# Mutating a nanobody against a cupin type-2 domain-containing protein

The target is a bacterial cupin type-2 domain-containing protein: MRKFIALGVIAAGFSTHSLHAATRVTPLTAHDLQGIPGKEGAMLTVDYGPGDSDPIHKHNASVFVYVLKGSVIMQVKGGVPVTLKEGQTFFEGPDDIHLVGRNASQTEPARFLAFFVKNKTAPFVSPAN

The starting nanobody, numbered sequentially along its chain: QVQLVESGGGLVQAGGSLRLSCAASGITSSIFEIGWYRQAPGKERELVAGIISFTGGTYYADSVKGRFTISRDNAKNTVYLQMNSLKPEDTAVYYCAATTIYSLVPFYWGQGTQVTVSS

Predicted starting complex, target first:
């Protein structure tokens, strides 16, 4: 059995999928909002691998976005797409449909913080279709 | 990847009770939200109840509050919907649905279970 180089097989076998950064949601914290009965605040981060995007969706929440790394493109229905770099922010309200949420780069990862203010009895994400 | 299988649907008289089960399999530790939607003939699919894994919070549609209770058995990877005081208006196909930490969208859906409430 002569397969030239073991390295060639390893590179072909693994380089296609396992090392690619993928979209990942990381919950951070959540608290009842004192003085606002029935509301909670919740924070999470979203990591986009290169070229990652979200399908169309909506939140039953006010959502504040802060870009931590790289660059993302965000658009709500009826608005224009906005390219956000590190330190820039975006907002979407409870009735907004999130049309575009994606990494602006095909080669570099991105990360953003999302802060939700929502009814405790509402889901974080709802289908928009 | 997560797969969802509903069971426990059937025919019941108004005022009766029924318990639905949703068995989850696959990478179930990745589930972010899981719960129930329903669709009556000629109507759009609507939220019924759910559980948010991150916060432990539960949610209910106004039309079912006080009558339906959602619960979870983590050891069996199963979510239950206890439906009490059933009304003819509760007649629908009930779907289990989930999102994961790998994507909050799209939803993973079960195939549905029919609930029919006779007057």

All structures and binding outcomes here come from computed predictions, and none is measured.

## Step 1: F107I

In the baseline, which is the best design so far, the nanobody's CDR3 residue F107 lies against target V125, S126 and P127. What happens when isoleucine replaces its ring?

Prediction: The mutation is predicted to be neutral, and the baseline stays. I107 makes no consistent contact with the target, but the nanobody's P106 now reaches target P127, which may make up for the loss.

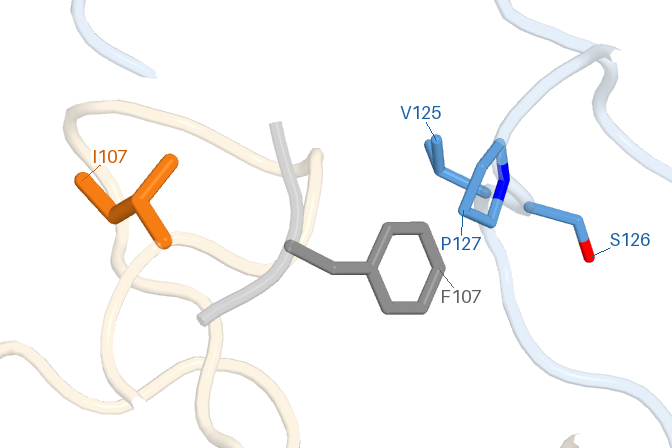
F107I near target V125, S126 and P127, with the old side chain in gray, the new one in orange and target residues in blue. The close-ups each come from a single predicted structure, whose polar contacts are dashed; the discussion ignores those that don't recur across predictions.

## Step 2: F32R

F32, in CDR1, rests against target P27 and F124. How does a long, positively charged arginine fare in its place?

Prediction: Computed binding goes down sharply, so F32 is retained. The variant has no reliable pose from which to read contacts. A likely explanation is that proline and phenylalanine offer a nonpolar surface that suits a flat ring and poorly replaces the water around a charge.

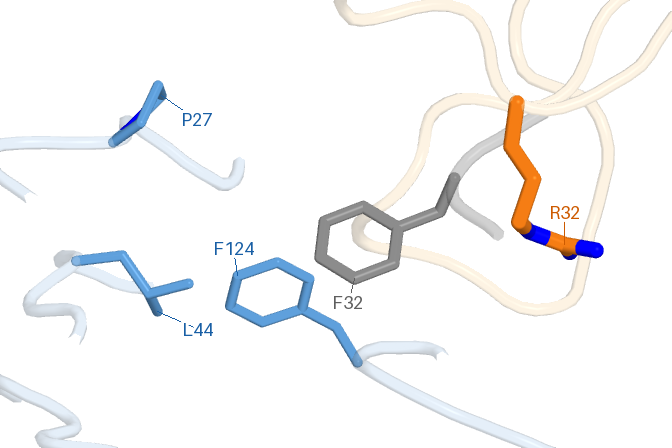
F32R with target P27, L44 and F124.

## Step 3: Y102W

Y102, in CDR3, leans on target R24. Aromatic rings often pair with arginine, so what does the larger ring system of tryptophan do here?

Prediction: It is expected to reduce affinity and is not kept. W102 still touches R24, so the contacts do not explain the decline. The extra bulk may be awkward to accommodate, and it finds no new partner.

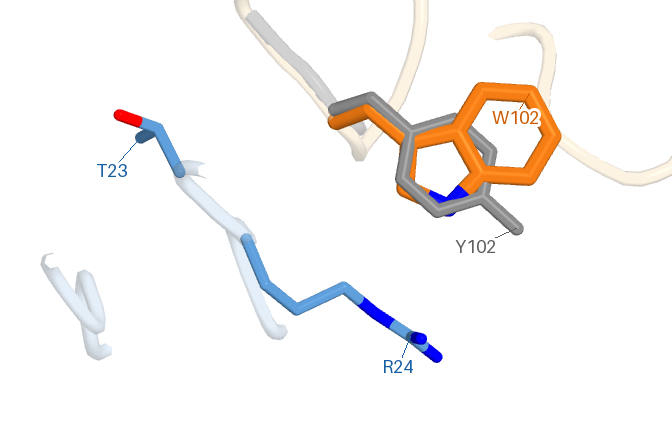
Y102W beside target T23 and R24.

## Step 4: E33I and L104P

E33, in CDR1, touches target P123 and F124 and hydrogen-bonds to the F124 backbone. L104, in CDR3, contacts target V25 and V125. What follows from putting isoleucine at 33 and proline at 104?

Prediction: The pair is predicted to be strongly deleterious, and both mutations are dropped. The complex cannot be modelled with confidence. Isoleucine's side chain cannot form hydrogen bonds, and proline restricts the loop's backbone. Either could matter, and this step cannot separate them.

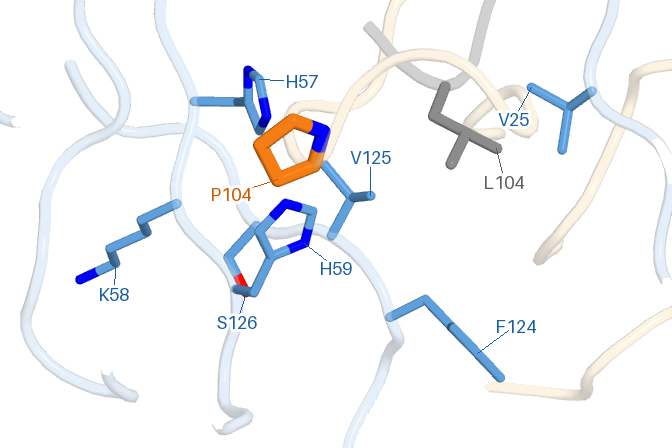
L104P, with the variant laid onto the earlier design's pose, among target V25, H57, K58, H59, F124, V125 and S126.

## Step 5: Y102E

The nanobody's Y102 has the positively charged target R24 as its partner. How does a negatively charged glutamate compare with the tyrosine?

Prediction: Computed binding is about unchanged, and Y102 stays. E102 only grazes target A22, T23 and R24, with no sign of a steady salt bridge. Taken with Y102W, this suggests that the position does not need a ring and gains nothing from a larger one.

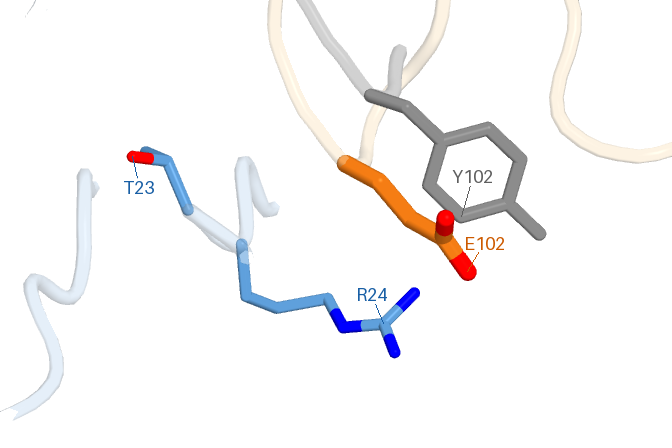
Y102E beside target T23 and R24.

## Step 6: F54L and T55A

In CDR2, F54 covers target P27, L28, T29 and A30, while T55 touches target F124. What is the effect of shrinking both, to leucine and alanine?

Prediction: The pair is expected to reduce affinity greatly and is discarded. No dependable pose emerges. Leucine may be unable to cover the strand as a broad ring does, but the loss of threonine could also contribute.

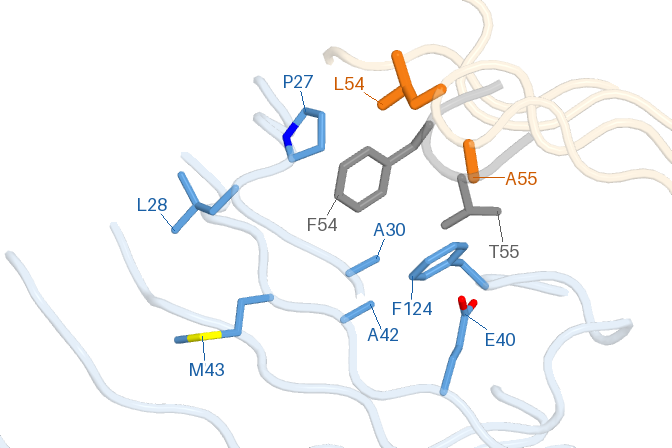
F54L and T55A with target P27, L28, A30, E40, A42, M43 and F124.

## Step 7: F32Y and F107L

The nanobody's F32 meets target P27 and F124, and its F107 meets target V125, S126 and P127. One gains a hydroxyl as tyrosine, and the other becomes leucine. How does the design respond?

Prediction: Computed binding goes down, leaving the baseline in place. The pose is too uncertain to assign contacts. Because the similar F107I was tolerated, suspicion falls on a polar hydroxyl entering the nonpolar surroundings of position 32, though neither mutation is tested alone.

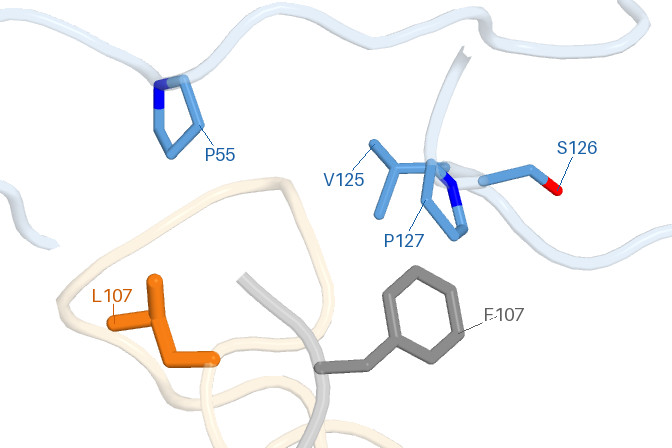
F107L with target P55, V125, S126 and P127.

## Step 8: V105S

V105, in CDR3, sits against P55 and H57 in a target loop. Does it matter if a smaller, polar serine takes over?

Prediction: The swap is predicted to be neutral and is not carried forward. S105 touches the same target residues, which suggests that this spot does not depend on valine's branched, nonpolar side chain.

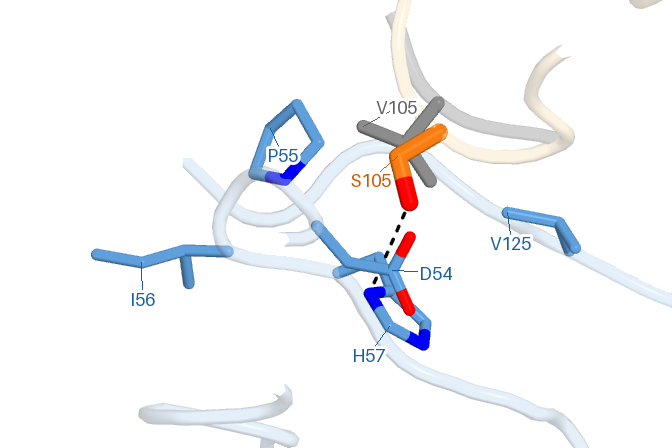
V105S with target D54, P55, I56, H57 and V125.

## Step 9: E33Q and F54W

The nanobody's E33 touches target P123 and F124 and bonds to the F124 backbone, while its F54 spans target P27 through A30. What comes of an uncharged glutamine at 33 together with tryptophan at 54?

Prediction: The pair is expected to enhance affinity, and both mutations enter the baseline. Q33 keeps the old contacts and adds a hydrogen bond to the backbone of target V125. W54 still covers the strand and also reaches target A42 and F124. Meanwhile, the nanobody's L47 loses touch with target P123, and its T55 with target F124.

Glutamine's amide can donate as well as accept hydrogen bonds, which plausibly suits an exposed backbone, and tryptophan offers a wider nonpolar face. Either or both may account for the gain.

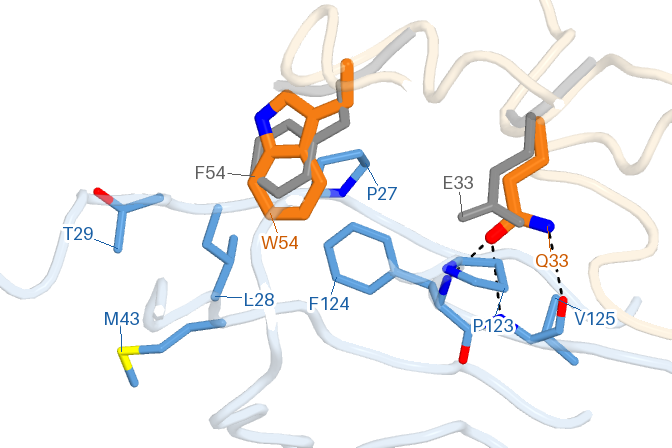
F54W and E33Q with target P27, L28, T29, M43, P123, F124 and V125.

## Step 10: F32V

In the new baseline, the nanobody's F32 rests on target F124. Valine is also nonpolar, but smaller. How does it serve?

Prediction: F32V is predicted to be strongly deleterious and is set aside. The model finds no convincing pose. Since arginine also fares badly, the position probably needs the size and flat shape of phenylalanine as well as its nonpolar character.

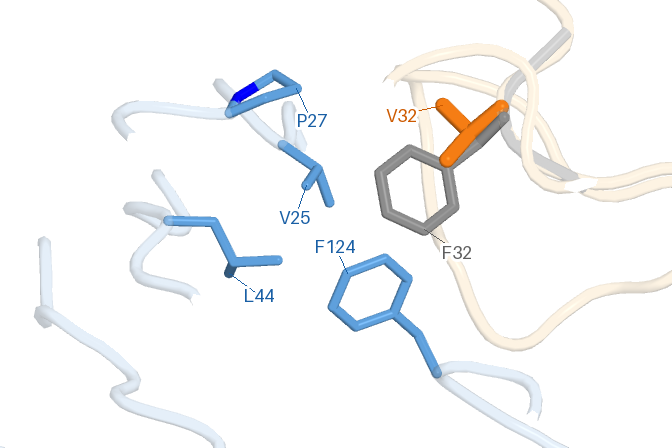
F32V with target V25, P27, L44 and F124.

## Step 11: P106G

P106, in CDR3, contacts target P55. What happens when rigid proline gives way to flexible glycine?

Prediction: Computed binding goes up, and G106 joins the baseline. The glycine itself only brushes P55, but the nanobody's V105 gains contact with target V125, and its framework residue W109 with target P127. Q33 loses its packing against target P123 and F124. The benefit may be indirect, with a freer backbone letting CDR3 settle against the target.

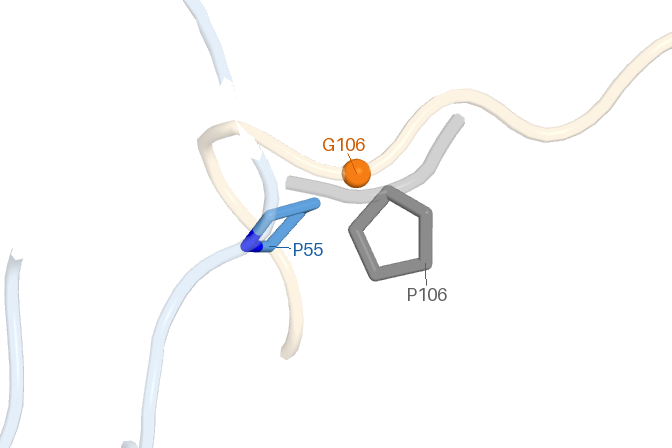
P106G next to target P55.

## Step 12: Y59M

Y59, in CDR2, lies along target T121, A122 and P123. How does a flexible methionine compare?

Prediction: Y59M is expected to reduce affinity, so tyrosine remains. M59 touches the same residues, and the nanobody even gains contacts, from Q33 and L47 to target P123 and from I101 to target R24. These changes do not account for the drop. Perhaps a rigid ring fits this loop more closely than a thin chain can.

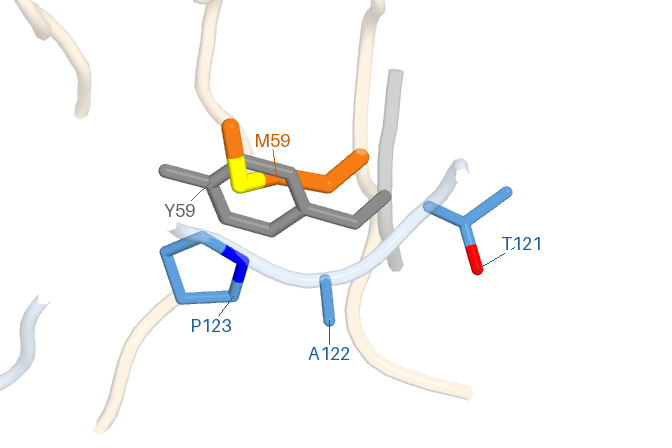
Y59M along target T121, A122 and P123.

## Step 13: V105A

The nanobody's V105 now touches target D54, P55, H57 and V125. What does trimming it to alanine do?

Prediction: The mutation is predicted to be beneficial and becomes part of the baseline. A105 retains only the H57 contact. Elsewhere, the nanobody's I101 gains contact with target R24, while its L104 leaves target V25.

Fewer contacts at one position need not mean weaker predicted binding. A small side chain may ease the loop's fit. Serine's neutral result could reflect its hydroxyl or the earlier baseline, which still had P106.

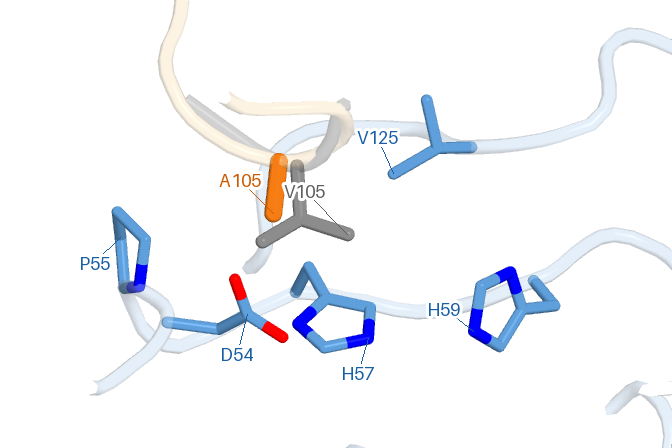
V105A with target D54, P55, H57, H59 and V125.

## Step 14: I101D

I101, in CDR3, lies against target R24 and V25, and its backbone hydrogen-bonds to that of V25. How does a negatively charged aspartate fare so near the arginine?

Prediction: Computed binding goes down steeply, and I101 is kept. The pose moves, and D101 makes only glancing contact with target V25 and V125, without the backbone bond. The nanobody's Y102 trades target R24 for V46 and H59, and its F32 meets target V25. Its A105 and F107 lose target H57 and V125, respectively.

Isoleucine favors an extended backbone and suits a valine neighbor. Aspartate does neither well, so it probably undermines the pairing with the target strand.

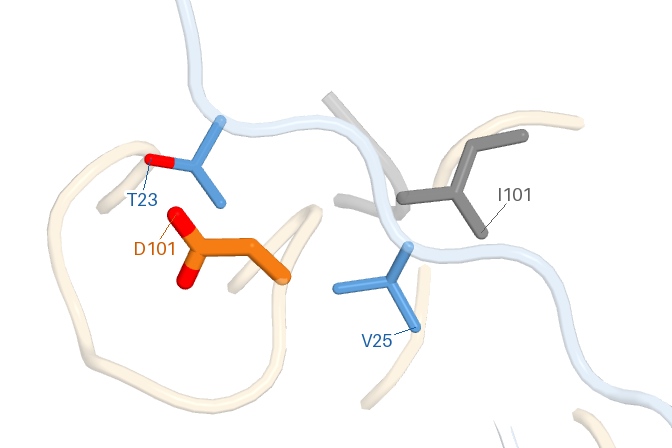
I101D with target T23 and V25, the old binder laid onto the new pose.

## Step 15: F32D and A105D

The nanobody's F32 now contacts target L44 and F124, and its A105 contacts target H57. What if both become aspartate?

Prediction: The pair is expected to reduce affinity severely, and neither mutation is adopted. The nanobody repositions, with D32 holding no lasting contact and D105 just skimming target P55. Its I101, L104 and W109 lose target R24, V125 and P127, respectively, while its T55 regains target F124.

A charge in place of F32 could be enough to explain this, given the earlier results there. The share due to A105D remains unknown.

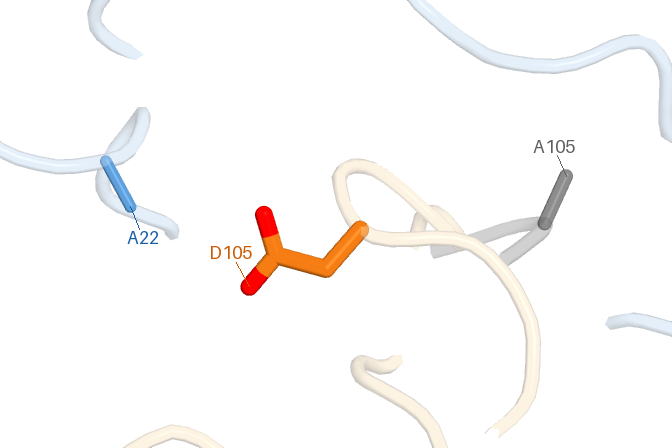
A105D with target A22, the old binder laid onto the new pose.

## Step 16: L104P

L104, in CDR3, touches target V125. What does proline do here without an accompanying mutation?

Prediction: It is predicted to be neutral, so L104 stays. P104 contacts target T23 and V25 instead. The nanobody's Y102 gains a hydrogen bond to target R24, its W54 touches target L28 and its A105 reaches target D54. In exchange, its F32 loses target L44 and its I101 loses target R24.

These gains and losses seem to balance. The result points toward E33I as the problem in step 4, although the baseline has changed since then.

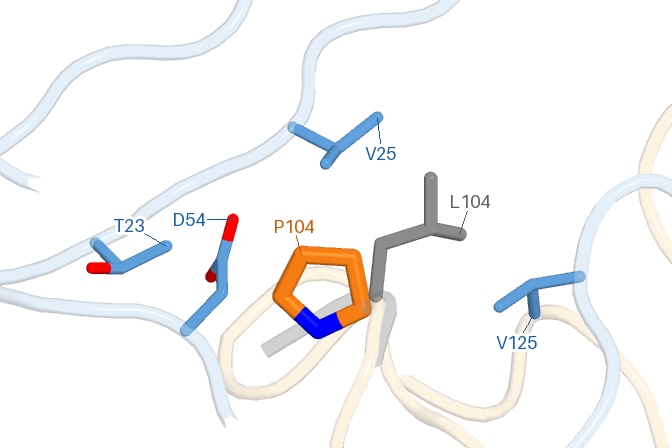
L104P with target T23, V25, D54 and V125.

## The resulting design

The best design overall carries E33Q, F54W, V105A and P106G. Its computed binding is far better than that of the starting nanobody, and its interface is modelled with confidence.

Its sequence is: QVQLVESGGGLVQAGGSLRLSCAASGITSSIFQIGWYRQAPGKERELVAGIISWTGGTYYADSVKGRFTISRDNAKNTVYLQMNSLKPEDTAVYYCAATTIYSLAGFYWGQGTQVTVSS

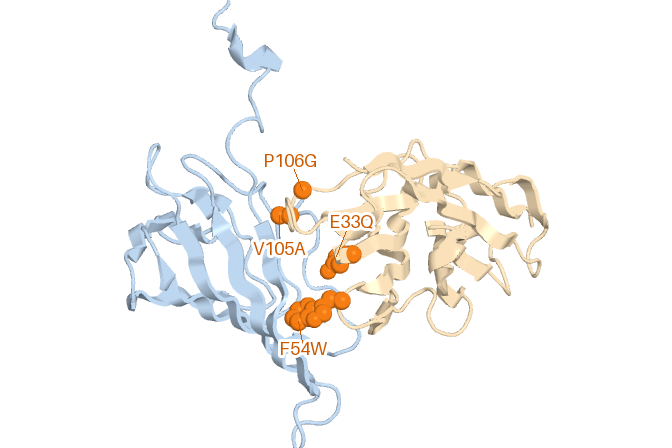
The whole final complex, with the target in pale blue, the nanobody in pale orange and the side chains that differ from the start as orange spheres.

## What the predictions favor for this target

The modelled interface centers on target F124, surrounded by the nanobody's F32, Q33, I52 and W54. The predictions favor phenylalanine at 32, where it also meets target L44. They favor glutamine at 33, bonding to the backbone of target F124 and V125, together with tryptophan at 54, covering target P27, T29, A30 and A42. That pair's contributions are not separated.

On the flanks, they favor tyrosine at nanobody position 59 along target T121 to P123, and isoleucine at 101, paired backbone to backbone with target V25. Further along CDR3, a small alanine at 105 facing target H57 and a flexible glycine at 106 do best. Nanobody positions 102, 104 and 107 each tolerate a quite different side chain, while framework Y37 and W109 meet target P127 but are never varied.

The predictions argue against charged or small residues at nanobody position 32, aspartate at 101, tryptophan at 102 and methionine at 59. Shrinking 54 and 55 together also fares badly, and isoleucine at 33 is suspect. Overall, this target appears to reward broad nonpolar rings, hydrogen bonds to its backbone and a CDR3 with room to settle.